The binder covered a patch of helices and adjoining loops, part nonpolar and part polar, on ArsD, the trans-acting repressor of the arsenical resistance operon from Marinococcus luteus. Every structure was predicted, and every verdict on binding was computed from those modelled interfaces rather than measured.

Target sequence: MTKVRIYDPAMCCDTGVCGPGTDPELVRIAAAVERLQQQGYDIERYNLSNQPEQFAAAKDVTERITTDGIEALPIVLKDGAIVLTAGYPDVEQLADWFDAKAEELQPERNVPTVELSFNTRYSK

Starting minibinder sequence: GKSEKKKKETIDFLIKLIKNLPKFLAKRIKKLKEKGGASEEDIKKAIKETIEYRAFLEEALKKVLKQD

A model of the two together, with the target as the first chain:
Amino acid sequence: MTKVRIYDPAMCCDTGVCGPGTDPELVRIAAAVERLQQQGYDIERYNLSNQPEQFAAAKDVTERITTDGIEALPIVLKDGAIVLTAGYPDVEQLADWFDAKAEELQPERNVPTVELSFNTRYSK
Amino acid sequence: GKSEKKKKETIDFLIKLIKNLPKFLAKRIKKLKEKGGASEEDIKKAIKETIEYRAFLEEALKKVLKQD
Repeated sequence: MTKVRIYDPAMCCDTGVCGPGTDPELVRIAAAVERLQQQGYDIERYNLSNQPEQFAAAKDVTERITTDGIEALPIVLKDGAIVLTAGYPDVEQLADWFDAKAEELQPERNVPTVELSFNTRYSK
Repeated sequence: GKSEKKKKETIDFLIKLIKNLPKFLAKRIKKLKEKGGASEEDIKKAIKETIEYRAFLEEALKKVLKQD
């Protein structure tokens, strides 16, 4: 069974409003990972702040960060082998790795757009 | 046990990463200059990001040291 592990560079400010919440690519990857997990696929994301032990346990990850620096993140392992550095897989790559349908991994676009003009990330 | 070995490995990794931050910064600045125009803003950004990453790694290290 295909096993995918994503090692995030994620840095968040204390409020949690910085970083991935404002990047459409990060929204897409978060939704795709969640949908794959809900369908029982073996995919996990690790954050250096919350799961540093998972980084330390991944020898190839630690060696790559030591050699290339923090800019090597995100690092993606597929079946224990690095397949991507400094980038996330797109939805079609994930679908191919798991033999899943790409349209099932994308966030829904037809949610009613009832007053989404509030700036939830930076609104005060 | 396994928990203690895992904790030691995590601590060693974080310390090594923190120690290497100046080296990573130097490499990043060198790469920026090789592109023929490392602006003062590019260099300030690299330094700022390195300082932020150091604080982030030190916080992670503190959390791991508190685990039992």

The binder's first helix ran across target residues from L48 to E71, while its second met M11, L48, S49 and I70. Each round mutated the template, the best design up to that point.

Round 1 introduced K27→R and K31→R in the first helix, and predicted binding increased. R27 kept the lysine's hydrogen bond to the backbone of target T67, while position 31 had no lasting contact before or after. Elsewhere, binder Y53 gained a hydrogen bond to the backbone of target A10, and binder F56 left target L48. These shifts did not clearly explain the gain, but the variant became the template.

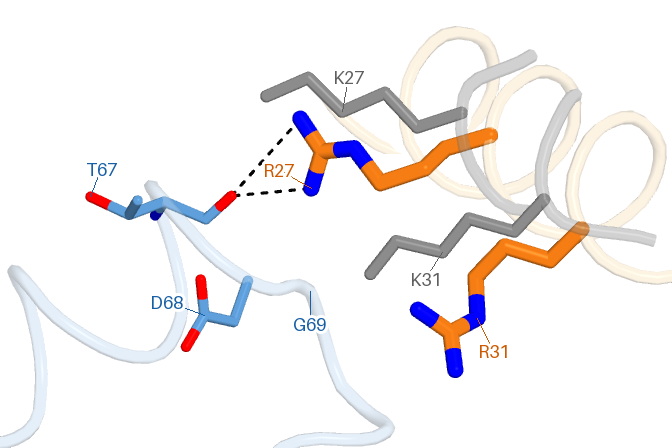
K27→R and K31→R with target T67, D68 and G69, showing old side chains in gray, new ones in orange and target residues in blue. These views use one predicted model apiece and draw its polar contacts as dashes; the description keeps to bonds found in a majority of the models.

In round 2, E9→F and Y53→D rendered the binder far less potent in the prediction. E9 had only grazed target A56, but Y53, in the second helix, had lain against target A10, L48 and I70. The variant could not be placed reliably and was dropped. Burying a carboxylate among nonpolar groups is costly, which made D53 a plausible cause.

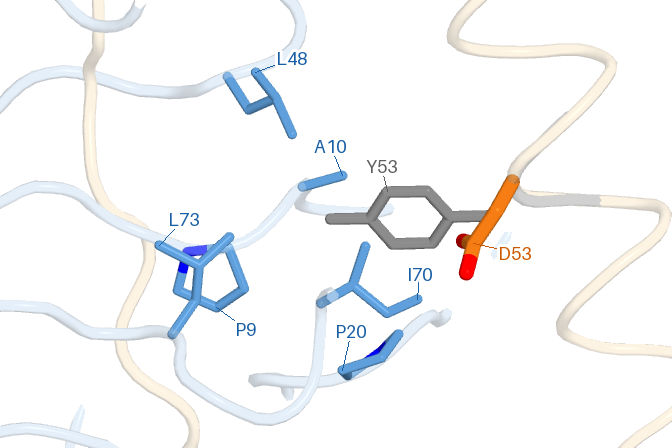
Y53→D, laid onto the template's pose, with target A10, L48 and I70.

Round 3 combined E9→L, L17→I, Y53→R and L57→R, and the forecast was much worse binding. Again no dependable pose emerged. L17 had lightly touched target L48, I65 and I70, and both Y53 and L57 had rested on target L48. The two arginines probably brought charge to a surface unable to satisfy it, although no mutation was tested alone. The template stayed.

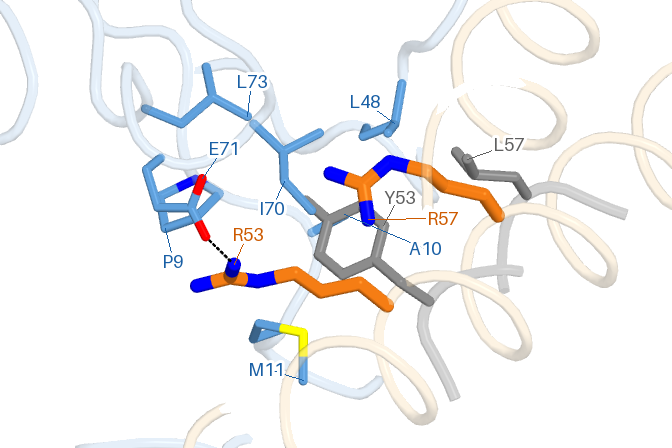
Y53→R and L57→R with target A10, M11, L48 and I70.

With L14→I and R28→K in round 4, the modelled grip on the target was looser. L14 had packed against target P52, which isoleucine, branched closer to the backbone, scarcely reached. K28 kept the salt bridge to target E71 but lacked arginine's packing against it. Binder Y53 also lost its hydrogen bond and its contact with target L48. Neither mutation was kept.

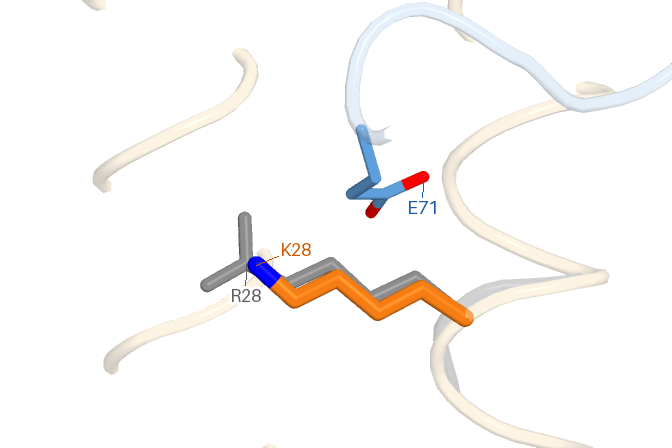
R28→K with target E71.

Round 5's K23→P and R27→E were expected to weaken the complex. Position 23 stayed clear of the target, though proline can disturb a helix. E27 lost the hydrogen bond to the backbone of target T67, and binder Y53 again lost its own. Glutamate cannot donate such a bond, and the nearby target D68 and E71 may have repelled it. The pair was discarded.

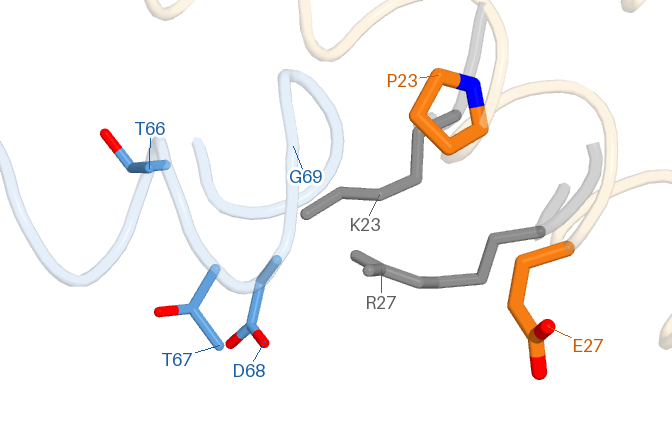
R27→E and K23→P with target T66, T67, D68 and G69.

For F13→L and F56→L in round 6, computed binding strength seemed higher than the template's. In the first helix, L13 retained target F55, A56 and T62 while giving up L48. In the second, L56 kept the ring's contacts with target A10 and M11. Binder R27 gained a hydrogen bond to the backbone of target D68. The smaller side chains may together have let the helices settle better, and both were carried forward.

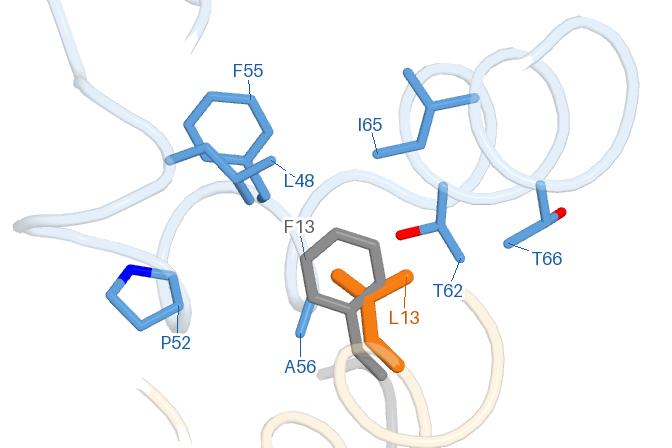
F13→L with target L48, F55, A56 and T62.

Round 7 brought F24→V, E34→A, E52→M and Y53→L, and predicted binding rose. Position 24 moved from target T66 and G69 to I70 and E71, while position 34 remained out of contact. M52 packed against target M11, which the glutamate had only brushed. L53 held target M11 and I70 but lost A10 and L48, so tyrosine's hydrogen bond appeared dispensable.

Binder L13 also reached target I65. Binder R27 exchanged its backbone hydrogen bonds for a salt bridge to target E71, as binder R28 lost its own. Better nonpolar matching around target M11 and I70 was a reasonable explanation, and all four mutations entered the template.

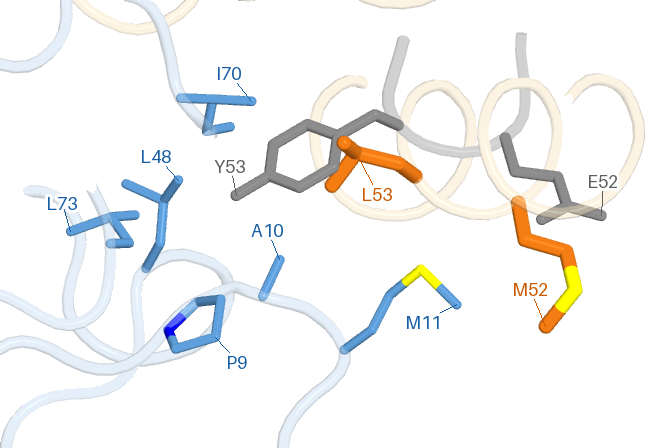
Y53→L and E52→M with target A10, M11, L48 and I70.

In round 8, N20→A and L57→V made the binder much less potent in the model, and its position on the target became uncertain. N20 had just skimmed target G69, whereas L57 had packed against target L48. Valine is shorter and less suited to helices than leucine, so it may have undermined that contact. The variant was set aside.

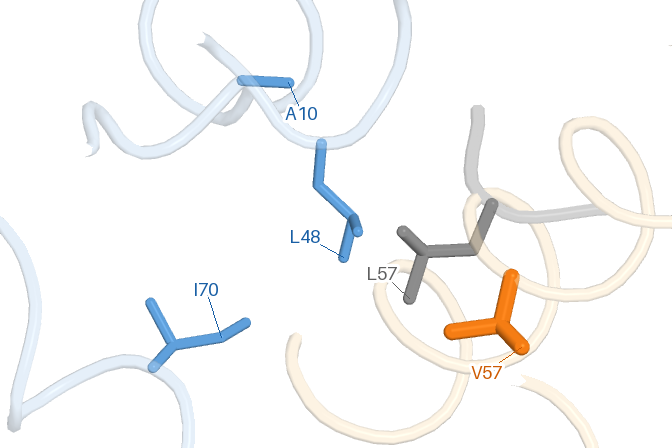
L57→V with target A10, L48 and I70.

For round 9, P22→N and V24→W, the computed verdict was likely worse binding. Position 22 made no persistent contact either way. W24 kept target I70 and traded E71 for I65 and G69. Although binder R27 regained its bond to target D68, binder L13 and L17 lost target I65, and binder M52 lost target M11. The bulky ring seemed to gain contacts at its neighbors' expense, and the template stood.

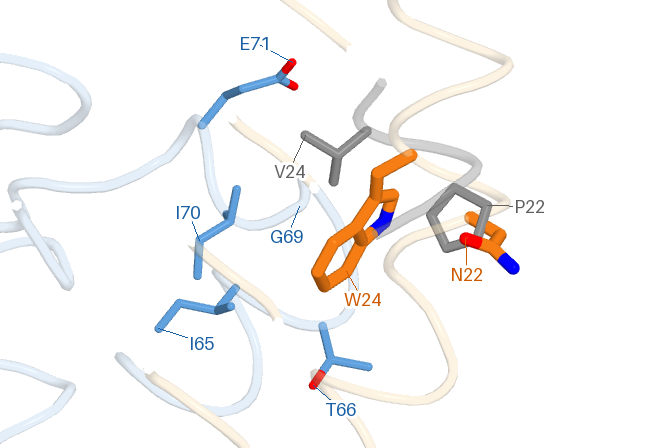
V24→W and P22→N with target I65, G69, I70 and E71.

Round 10 paired L13→F with A60→V, and the predicted grip was far looser. F13 gained target L48 and T62 but lost I65. V60, in the second helix, added target P52 to alanine's contact with S49. Meanwhile, binder L17 shifted from target L48 to I70, and binder V24 from target I70 and E71 to G69. The added bulk may have pushed the binder out of register, and neither mutation was retained.

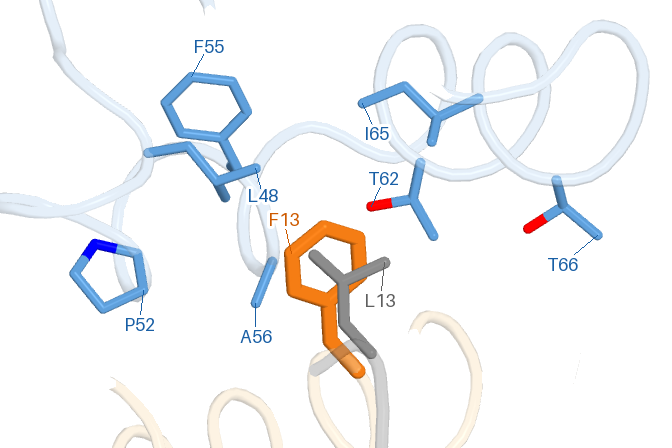
L13→F with target L48, F55, A56, T62 and I65.

In round 11, E9→F and K16→Q were expected to weaken the complex greatly. No trustworthy pose was found, and the variant was dropped. E9 had been marginally in touch with target A56, and K16 had leaned on target T66. Those modest contacts did not explain so large a loss, but the recurrence of F9 cast doubt on Y53→D as the sole cause in round 2.

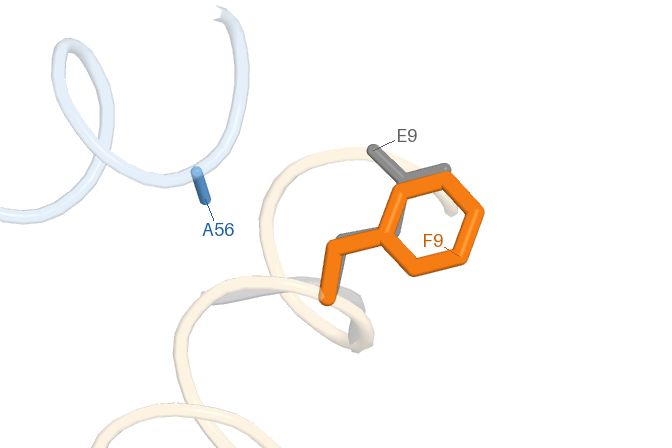
E9→F, laid onto the template's pose, with target A56.

With T50→N and K63→R in round 12, modelled binding appeared stronger. Neither second-helix position had held a steady contact, and N50 still did not. R63, however, formed a hydrogen bond to the backbone of target S49. Arginine's reach and multiple donors suit an exposed loop carbonyl, making this the likelier source of the gain. Both were adopted, and in the new template binder E9 formed a salt bridge with target K59.

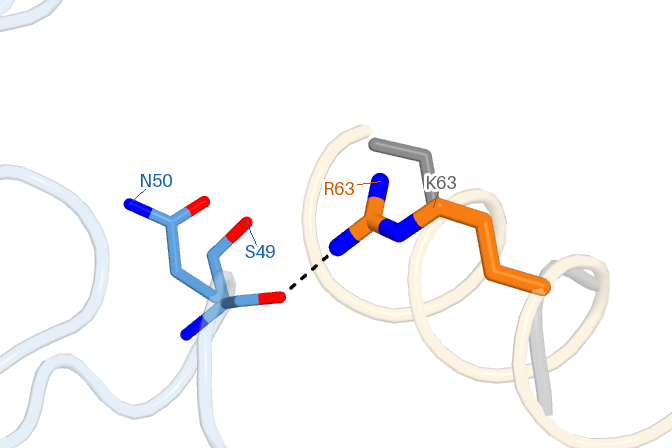
K63→R with target S49 and N50.

Round 13 tried E9→I, L14→V, V24→A and R27→L, and predicted binding fell sharply. I9 and L27 forfeited the salt bridges to target K59 and E71, respectively. A24 no longer reached target I70 or E71, although V14 still met target P52. Losing several first-helix anchors at once probably accounted for the decline, and the template was kept.

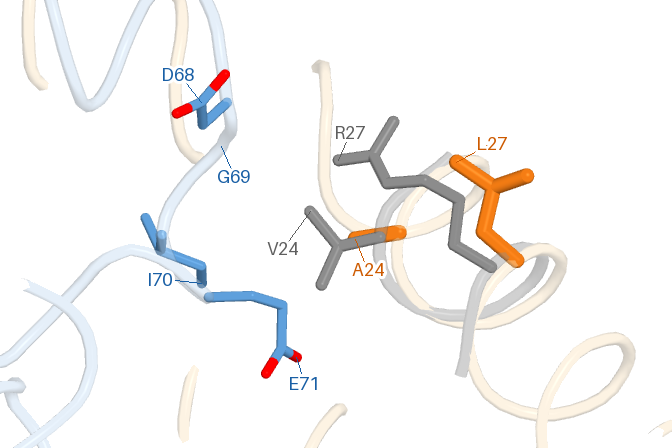
V24→A and R27→L with target G69, I70 and E71.

In round 14, K44→A and K45→R left the binder about as potent as before in the prediction. Neither second-helix position engaged the target steadily with either side chain, consistent with the lack of effect. They were not carried forward.

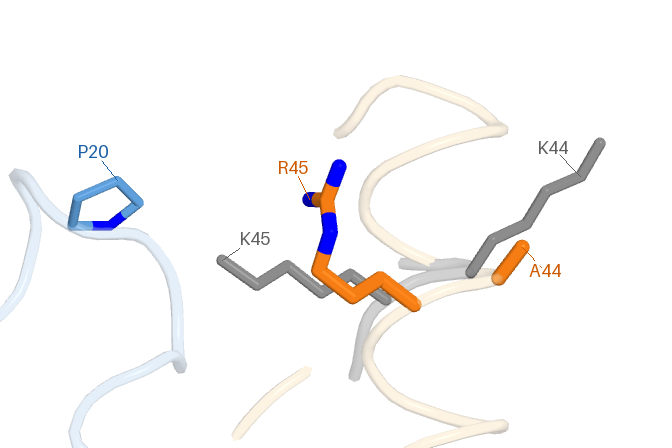
K45→R and K44→A with target P20.

Round 15 combined E9→A, L13→F, K19→E and K45→R, and the forecast was little or no change. A9 gave up the salt bridge to target K59, and positions 19 and 45 remained off the interface. F13 added target L48 and T62 while keeping F55, A56 and I65, though binder L17 lost target I65. The template stayed, but the salt bridge looked expendable and F13 tolerable here, pointing toward A60→V, or its pairing with F13, as the problem in round 10.

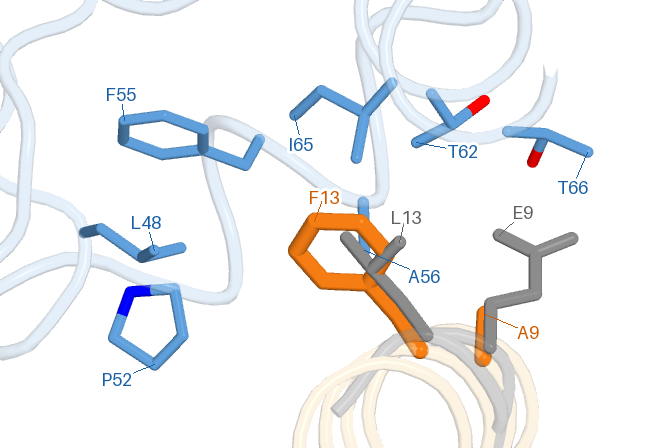
L13→F and E9→A with target L48, F55, A56, T62 and I65.

With E9→R, L17→F, R27→Q and A60→V in round 16, the computed grip was much looser, and no reliable pose was obtained. E9 and R27 had paired with target K59 and E71, L17 had nestled among target L48, I65 and I70, and A60 had sat against target S49. Charge repulsion at position 9, a lost ion pair at 27 and crowding at 17 and 60 could all have contributed. The variant was rejected.

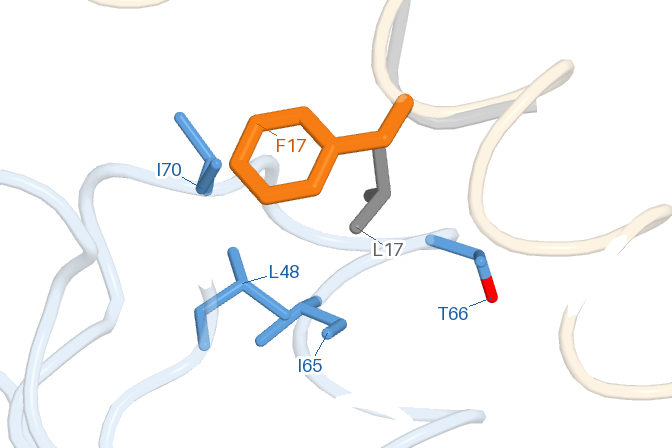
L17→F, laid onto the template's pose, with target L48, I65, T66 and I70.

The best design overall came from round 12 and carried the mutations of rounds 1, 6, 7 and 12. It was predicted to bind far better than the starting design, with a confidently modelled interface.

Final sequence: GKSEKKKKETIDLLIKLIKNLPKVLARRIKRLKAKGGASEEDIKKAIKENIMLRALLEEALKRVLKQD

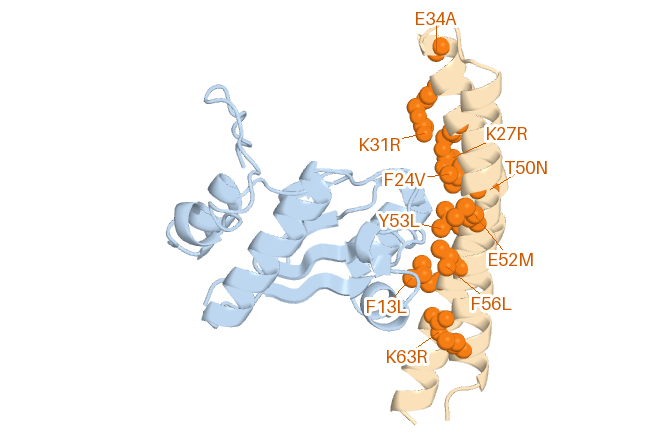
The final complex, with the target in pale blue, the binder in pale orange and side chains that differ from the start as orange spheres.

On this target, the predictions favored a core of medium-sized nonpolar side chains. In the first helix, binder L13 covered target F55, A56 and I65, L14 met P52, L17 spanned L48, I65 and I70, and V24 met I70 and E71. In the second, binder M52, L53 and L56 surrounded target M11, L57 rested on target L48, and a small A60 fitted against target S49. At the rim, they favored arginines, with binder R27 and R31 pairing with target E71, and binder R63 bonding to the backbone of target S49.

The predictions disfavored variants with charge at binder positions 53 and 57, valine at 57 or 60, isoleucine or valine at 14, tryptophan or alanine at 24, or no positive charge at 27. At position 9, glutamate and alanine were tolerated, whereas large nonpolar residues and arginine appeared only in much poorer variants. Because mutations always came in groups, each of these preferences remained an inference.